# Minibinder design against a gammaproteobacterial head protein

The target is a head protein from Gammaproteobacteria, possibly a single domain of it.

Target sequence: MFQDTKSLDSPIEDIIQNEPFWPTISINDFVKACRIPPVYNAEQSRNMLIMTMAGVNVDLTGFQQTAESDGYTSLDEMDNKLRKNKALISLYKEAIYQRAKAGLLVHFATLNQKPEAENLAKESKETHEALMTNSQRAIRTILGMTMVTVRLL

Starting binder: SRREARRRRREERGPDMYFQVLKLILQGEEKDKEEARKIVAEEGLTLEEFLEEEMEEAEDLYEEGEISEVLYEAEMLVLEAAMEKVRQ

Predicted complex (target, then binder):
């Protein structure tokens, strides 16, 4: 039997699998790109990313159905055939990263119990709203890009 | 402040309204543009004013480091295409 503790600690845990149409998501990439504070461990980031990916994929269900009916098998294929700079992949990741960060900030604010926590909770709510808005902006830009991309081909 | 005023309008403008208006404009049919005009008129805006506000917001967010260069450039591309449709 070749299974040992080293095999169980493989990089597979860093990569969160996704539906075939959507790219996989790296926990480490999220943490680095969003400068996630060290108070959030990798398991907290993973759990938030999983929940967020499900939500973003639901938001983009109609987009996916249209793309698949047009013959695309993945978002990466769409980027390749419609654009050369990975813009759709980057926007998809930004939608997820912004929303996942928003969720983490709310959890931190609700766990504190000192007077400073009341001020931080207010700031986190305002930051939460901005991050959620930017996530929605990325999603809507994905949808708009495909409408404009028909003209750019 | 100008940013605070814009944010207040955006909070009142639910997220689906932005995409509904943008989609109608990009479809390019006069009846769709007319529907988009009715929607934004409820907030006291013309279509051009609506698009200008979105461009200003995207620029401000990019300059503040809140959105990526990719998101900024892509959104500006979409908004500029929509502006072209409005001016036709």
């Amino acid at each position: 039997m070749f299974q040992d503790t080293k095999s169980l600690d493989s990089p597979i845990e860093d990569i969160i699998q996704n539906e075939p149409f959507w790219p996989t998501i790296s926990i480490n990439d999220f943490v680095k790109a969003c400068r996630i504070p060290p108070v959030y461990n990798a398991e907290q980031s993973r759990n938030m990313l999983i929940m967020t990916m499900a939500g973003v994929n639901v938001d983009l269900t109609g987009f996916q159905q249209t793309a698949e009916s047009d013959g695309y098998t993945s978002l990466d294929e769409m980027d390749n055939k419609l654009r050369k700079n990975k813009a759709l992949i980057s926007l998809y990741k930004e939608a997820i990263y912004q929303r996942a960060k928003a969720g983490l900030l709310v959890h931190f604010a609700t766990l504190n119990q000192k007077p400073e926590a009341e001020n931080l909770a207010k700031e986190s709510k305002e930051t939460h709203e901005a991050l959620m808005t930017n996530s929605q902006r990325a999603i809507r830009t994905i949808l708009g890009m495909t409408m404009v991309t028909v003209r750019l081909l | 402040s100008r940013r605070e005023a814009r944010r207040r309008r955006r909070e009142e403008r639910g997220p689906d309204m932005y995409f509904q208006v943008l989609k109608l404009i990009l479809q390019g049919e006069e009846k769709d543009k007319e529907e988009a005009r009715k929607i934004v008129a409820e907030e006291g805006l013309t279509l051009e004013e609506f698009l200008e506000e979105e461009m200003e917001e995207a620029e401000d967010l990019y300059e503040e480091g809140e959105i990526s260069e990719v998101l900024y450039e892509a959104e500006m591309l979409v908004l500029e295409a929509a502006m072209e449709k409005v001016r036709q």

All structures here, and every gain, loss or neutral effect, are computed rather than measured.

## Trial 1

For this binder, Pro15Val/Leu61Phe/Leu77His is predicted to hinder binding. In the binder's helix 2, Val15 adds target Arg140 to proline's contact with Gln136, and in helix 4, Phe61 reaches target Thr133 as well as Arg137. However, His77 in helix 5 only grazes target Val148, which leucine rested against, and binder Glu75 stops packing against target Arg137. These losses may outweigh the gains.

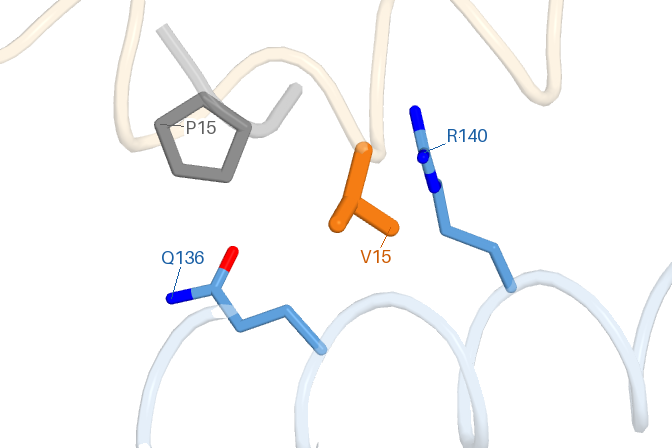
Pro15Val near target Gln136 and Arg140, with the old side chain gray, the new one orange and target residues blue. In every panel, a dashed line is a polar contact in that particular model; the text goes by what most predictions agree on, which may be fewer bonds.

## Trial 2

On this prediction, Met17Gln/Glu66Leu would make binding stronger, and the pair is carried forward. Loop residue 66 keeps its backbone hydrogen bond to target Gln98 and, as leucine, also lies against target Lys125. Leucine plausibly suits the hydrocarbon stretch of that lysine. Position 17, in helix 2, has no lasting target contact as either residue, though an indirect effect is possible.

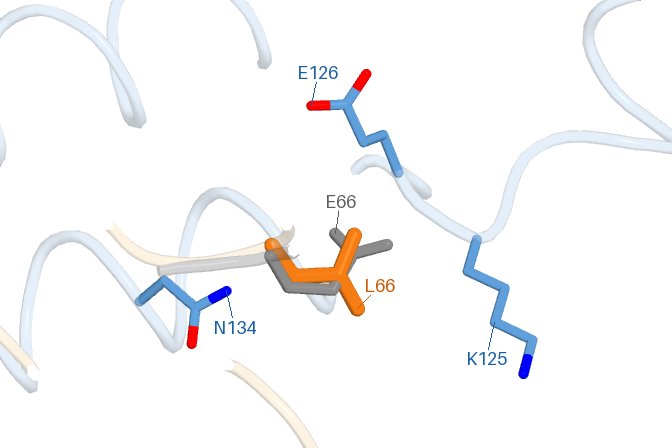
Glu66Leu with target Lys125, Glu126 and Asn134.

## Trial 3

Carrying Pro15Met/Tyr18Ser/Phe19Asn, the binder is predicted to bind more strongly than the running best, and replaces it. All three lie in helix 2. Flexible Met15 spreads across target Gln136, Arg137 and Arg140, whereas proline in the running best made a backbone hydrogen bond to Arg140. Ser18, like tyrosine, only brushes that arginine, while Asn19 stays against it but gives up target Leu143. Binder Leu22 also comes to rest on target Arg140, so the helix may fit better around this side chain.

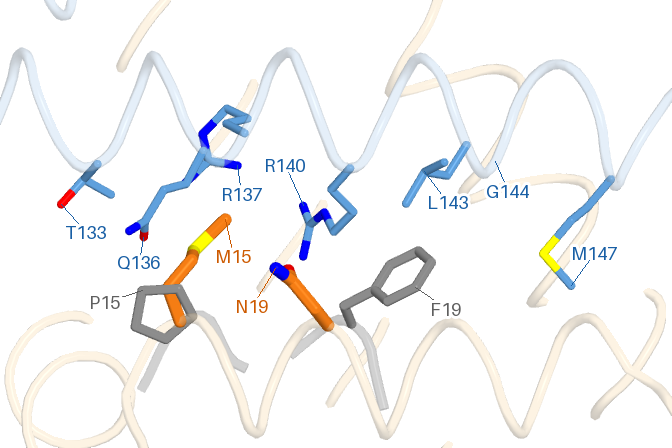
Pro15Met and Phe19Asn with target residues including Gln136, Arg137, Arg140 and Leu143.

## Trial 4

The predicted outcome of Leu22Met/Glu54Arg/Glu64Lys for engagement of the target is a large loss. Two salt bridges from helix 4 disappear, those of Glu54 to target Arg140 and Glu64 to target Lys125. Arg54 instead brings positive charge close to target Arg137 and Arg140, and Met22 loses leucine's contact with the latter. Reversing charges opposite a basic surface is a likely cause.

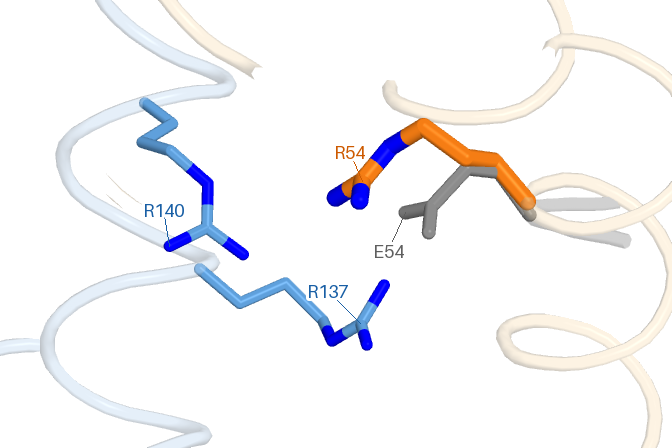
Glu54Arg with target Arg137 and Arg140.

## Trial 5

With Leu26Trp/Ser68Asp/Leu71Val, predicted target binding is greatly diminished. Leu71, in helix 5, nestles among target Leu91, Glu94, Arg137, Ala138 and Thr141; the shorter valine reaches only Leu91. In the preceding loop, Asp68 loses serine's side-chain and backbone hydrogen bonds to target Glu94, which an acid would tend to repel. Binder Leu66 also lets go of the target. Trp26, in helix 2, adds target Gly144 to its Met147 contact, evidently without compensating.

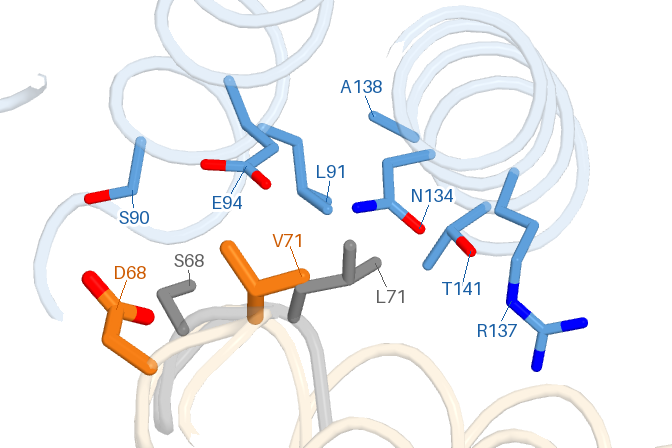
Leu71Val and Ser68Asp with target residues including Leu91, Glu94, Arg137 and Thr141.

## Trial 6

For this binder, Glu11Lys/Glu57Tyr is expected to hinder binding severely. Lys11, in helix 1, removes a like-charge pairing with target Glu129. Tyr57, in helix 4, leans on target Arg137, which glutamate hardly reached, while binder Glu75 stops packing there. The ring may disturb the arginine's surroundings, but the contacts do not explain so large a drop.

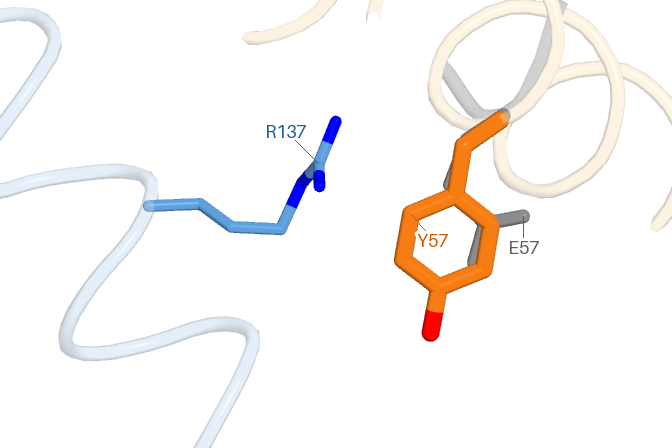
Glu57Tyr beside target Arg137.

## Trial 7

On this prediction, Leu22Phe/Glu64Thr/Val78Ile would make binding weaker. Phe22 keeps leucine's contact with target Arg140, but neutral Thr64 forfeits the salt bridge to target Lys125. In helix 5, Ile78 adds target Thr141 to valine's contacts with Gly144 and Met145, while binder Ala74 and Ala81 lose theirs. The extra bulk may prop the helix away from the target.

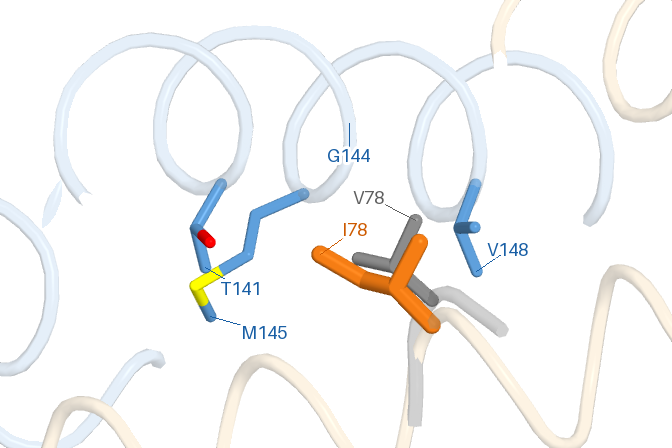
Val78Ile with target Thr141, Gly144, Met145 and Val148.

## Trial 8

Carrying Glu64Gln/Ser68His/Glu75Trp, the binder is predicted to be far weaker than the running best. No reliable bound arrangement emerges, so the new contacts are unknown. The mutations remove the acid paired with target Lys125, the hydroxyl bonded to target Glu94, and the helix 5 acid that bridges target Arg137 and Arg140. Losing these polar anchors together may be too much.

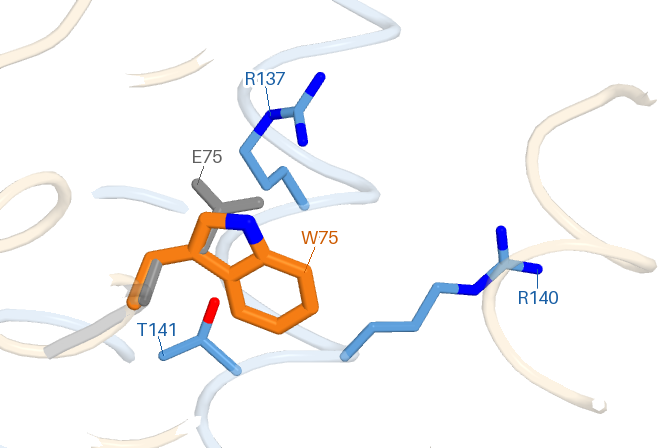
Glu75Trp with target Arg137, Arg140 and Thr141.

## Trial 9

The computed outcome of Leu22Tyr/Leu26His/Glu57Leu for target engagement is a large loss. Tyr22 and His26 retain the leucines' respective contacts with target Arg140 and Met147, and Leu57 settles against target Arg137. Elsewhere, binder Leu66 switches its backbone hydrogen bond from target Gln98 to Asn134. Polar histidine may suit methionine poorly, and an acid is lost near the arginines, but the contacts leave the size of the effect unexplained.

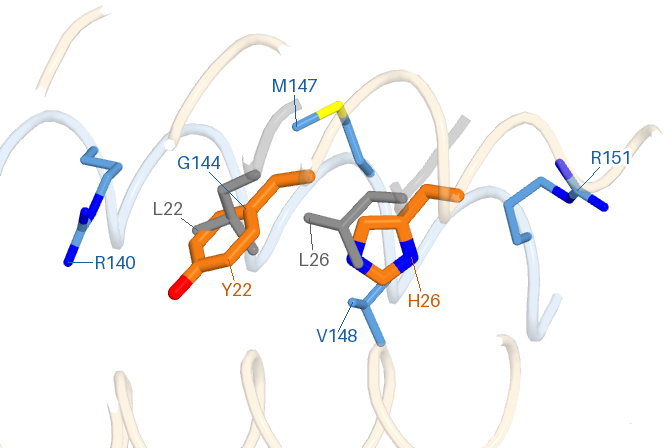
Leu26His and Leu22Tyr with target residues including Arg140 and Met147.

## Trial 10

With Glu57Arg/Leu66Arg/Val70Ile, modelled target binding is diminished. Arg57 puts positive charge against target Arg137. Arg66 abandons leucine's contacts with target Lys125 and Glu126, and its backbone bonds to target Asn134 instead of Gln98. In helix 5, Ile70 still meets target Ala87 and Ser90 but loses Leu91. Repulsion and poorer packing could both contribute.

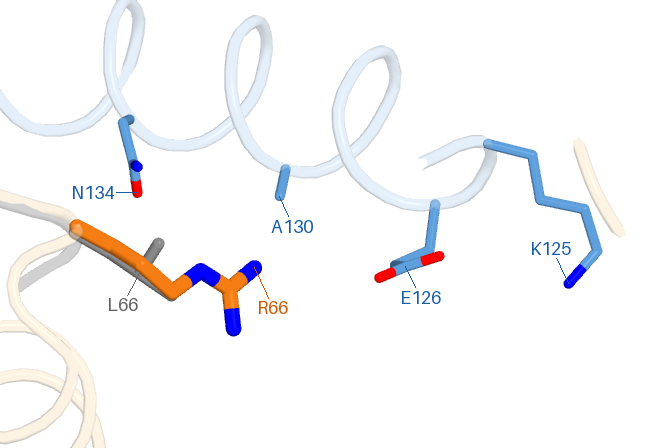
Leu66Arg with target Lys125, Glu126, Ala130 and Asn134.

## Trial 11

For this binder, Leu22Glu/Ala74Ser/Glu75Arg is predicted to hinder binding. Glu22 gains a salt bridge to target Arg140, but Arg75 turns the bridges to target Arg137 and Arg140 into like-charge encounters. Ser74, in helix 5, touches target Leu91 as well as Met145, placing a hydroxyl in nonpolar surroundings. The new bridge apparently cannot offset these costs.

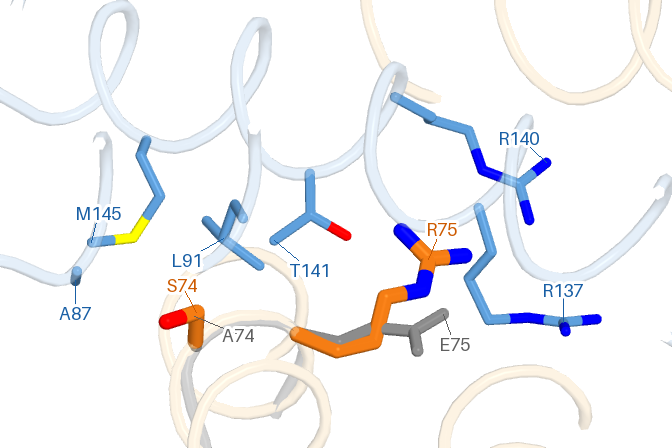
Glu75Arg and Ala74Ser with target residues including Leu91, Arg137, Arg140 and Met145.

## Trial 12

On this prediction, Met15Asp/Asp32Lys/Leu66Lys would make binding weaker. The short Asp15 hydrogen-bonds to target Thr133 and keeps Gln136, but loses methionine's reach across both target arginines. Lys66 behaves like the earlier Arg66, leaving target Lys125 and Glu126, which suggests that a basic residue fits this loop position poorly. Position 32, in helix 3, stays off the interface.

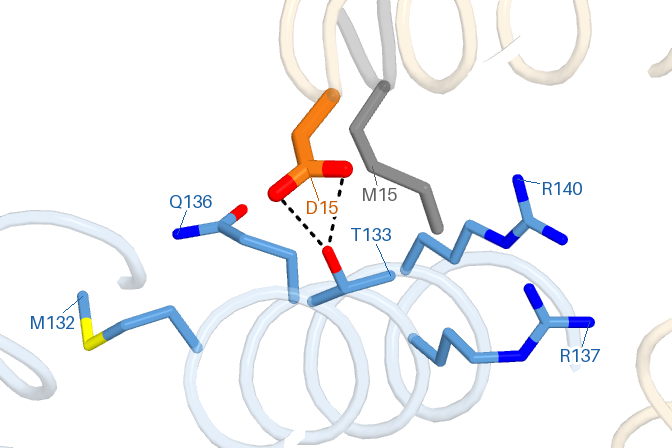
Met15Asp with target residues including Thr133, Gln136, Arg137 and Arg140.

## Trial 13

Carrying Leu26Asn/Leu61Lys/Glu75Ser, the binder is expected to be much weaker than the running best. Asn26 stays by target Met147 and hydrogen-bonds to target Thr146 and the Leu143 backbone, while Ser75 bonds to target Thr141. However, the salt bridges of Glu75 are gone, Lys61 scarcely meets target Arg137, and binder Leu66 loses target Gln98 and Lys125. The new hydrogen bonds seem a poor exchange for charge pairing and packing.

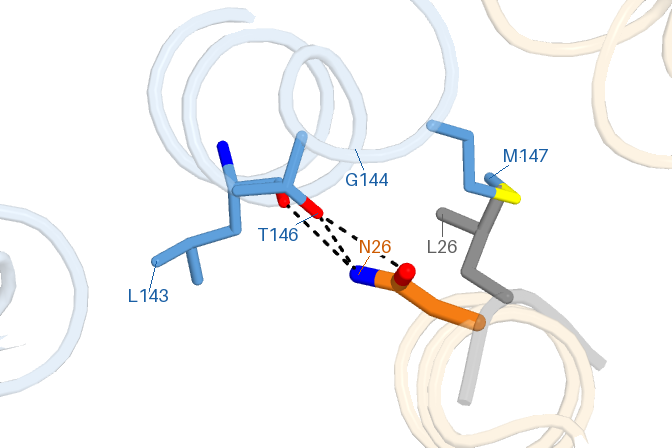
Leu26Asn with target Leu143, Gly144, Thr146 and Met147, the old binder laid onto the new pose.

## Trial 14

The predicted outcome of Glu11Lys/Leu61Ile/Leu77Lys for target engagement is an improvement, and this becomes the running best. Lys11 removes the like-charge pairing with target Glu129, though it hardly touches that residue. Ile61 keeps leucine's contact with target Arg137, and binder Ile67 now joins it there. Position 77 has no lasting contact before or after. Relieved repulsion and closer packing may both help. Glu11Lys also appeared in trial 6, which points toward Glu57Tyr as the problem there.

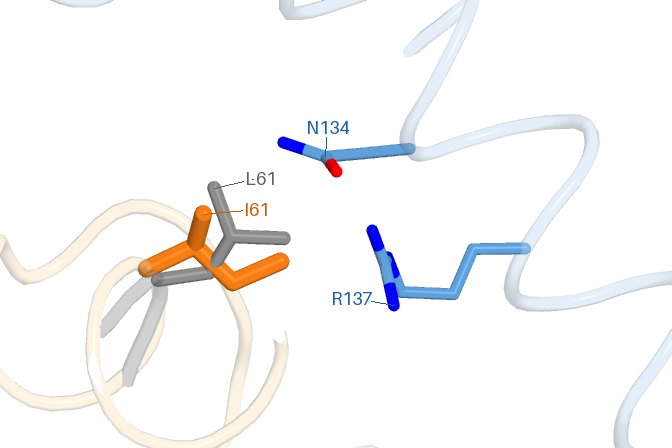
Leu61Ile with target Asn134 and Arg137.

## Trial 15

With Lys23Gln/Glu57Arg/Glu75Ser, predicted target binding is roughly preserved, and the running best stays. The binder adopts a different pose, however. Residue 23, in helix 2, moves from target Met147 to Leu104 and Val106; Ser75 meets target Met51 instead of the arginines; and Arg57 makes no lasting contact. The result therefore does not show that the original site tolerates losing these acids.

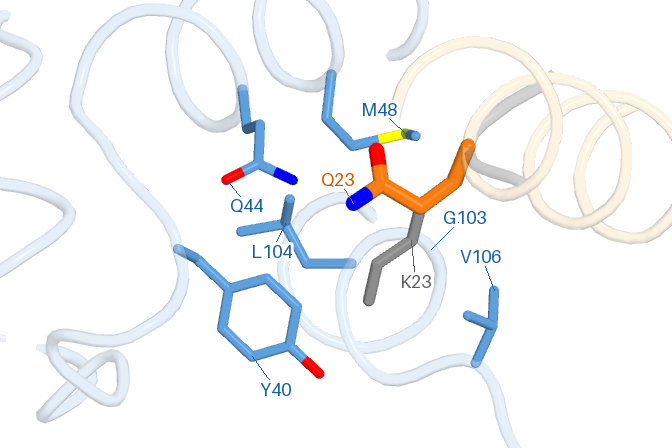
Lys23Gln with target residues including Leu104 and Val106, the old binder laid onto the new pose.

## Trial 16

For this binder, Lys11Gly/Val78Asn is predicted to be about binding-neutral, and it is not kept. Gly11 gives up only a glancing contact with target Glu129, suggesting that a positive charge is not needed here. Asn78 stays against target Gly144 and trades Met145 for a hydrogen bond to the target's Thr141 backbone, possibly an even exchange.

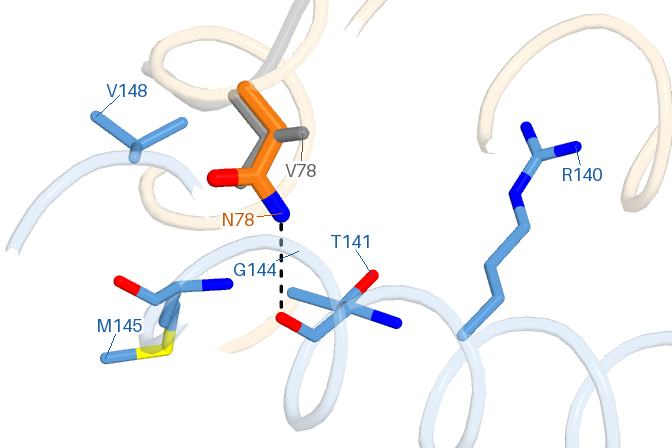
Val78Asn with target residues including Thr141, Gly144 and Met145.

## Trial 17

On this prediction, Leu71Ile/Lys77Arg/Val78Ile would make binding far weaker. No dependable complex emerges from these helix 5 changes. Lys77 was off the interface, but Leu71 filled the site between target Leu91 and Arg137, and Val78 lay against target Gly144 and Met145. Isoleucine branches next to the backbone, like the earlier Val71, and may fit the leucine's site poorly; Ile78 may add crowding.

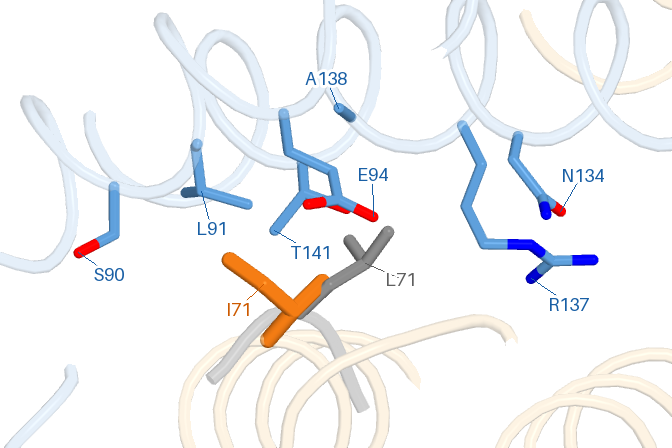
Leu71Ile with target residues including Leu91, Glu94, Arg137 and Thr141.

## Final design

The best design comes from trial 14 and carries Glu11Lys/Pro15Met/Met17Gln/Tyr18Ser/Phe19Asn/Leu61Ile/Glu66Leu/Leu77Lys. It is predicted to bind far better than the starting binder, with a confidently modelled interface.

Final sequence: SRREARRRRRKERGMDQSNQVLKLILQGEEKDKEEARKIVAEEGLTLEEFLEEEMEEAEDIYEEGLISEVLYEAEMKVLEAAMEKVRQ

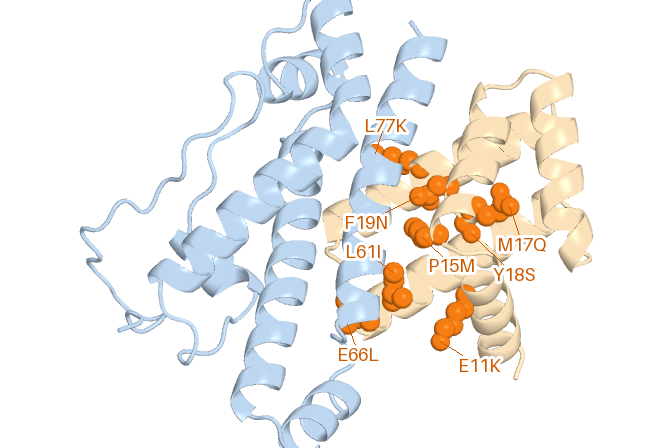
The final complex, with the target pale blue, the binder pale orange and side chains that differ from the start as orange spheres.

## What the target wants

Because mutations came in groups, preferences at single positions are inferences. The predictions favor surrounding target Arg137 and Arg140 with both acids and nonpolar side chains. Binder Glu54 and Glu75 supply the salt bridges, while Met15, Leu22, Ile61 and Ile67 supply packing. Keeping the binder's acids at 57 and 64 is also favored, although neither makes a firm contact in the final model.

Along the binder's loop and helix 5, the models prefer leucine at 66 against target Lys125, serine at 68 for hydrogen bonds to target Glu94, and Val70 and Leu71 against target Leu91. Binder position 78, facing target Gly144, appears to suit a compact valine or asparagine, and position 26 suits leucine against target Met147.

The predictions argue against positive charge at binder positions 54, 57, 61, 64, 66 and 75, aromatic rings at 22, 26 and 57, and valine or isoleucine at 71. New contacts generally do not pay when established salt bridges or packing are lost with them.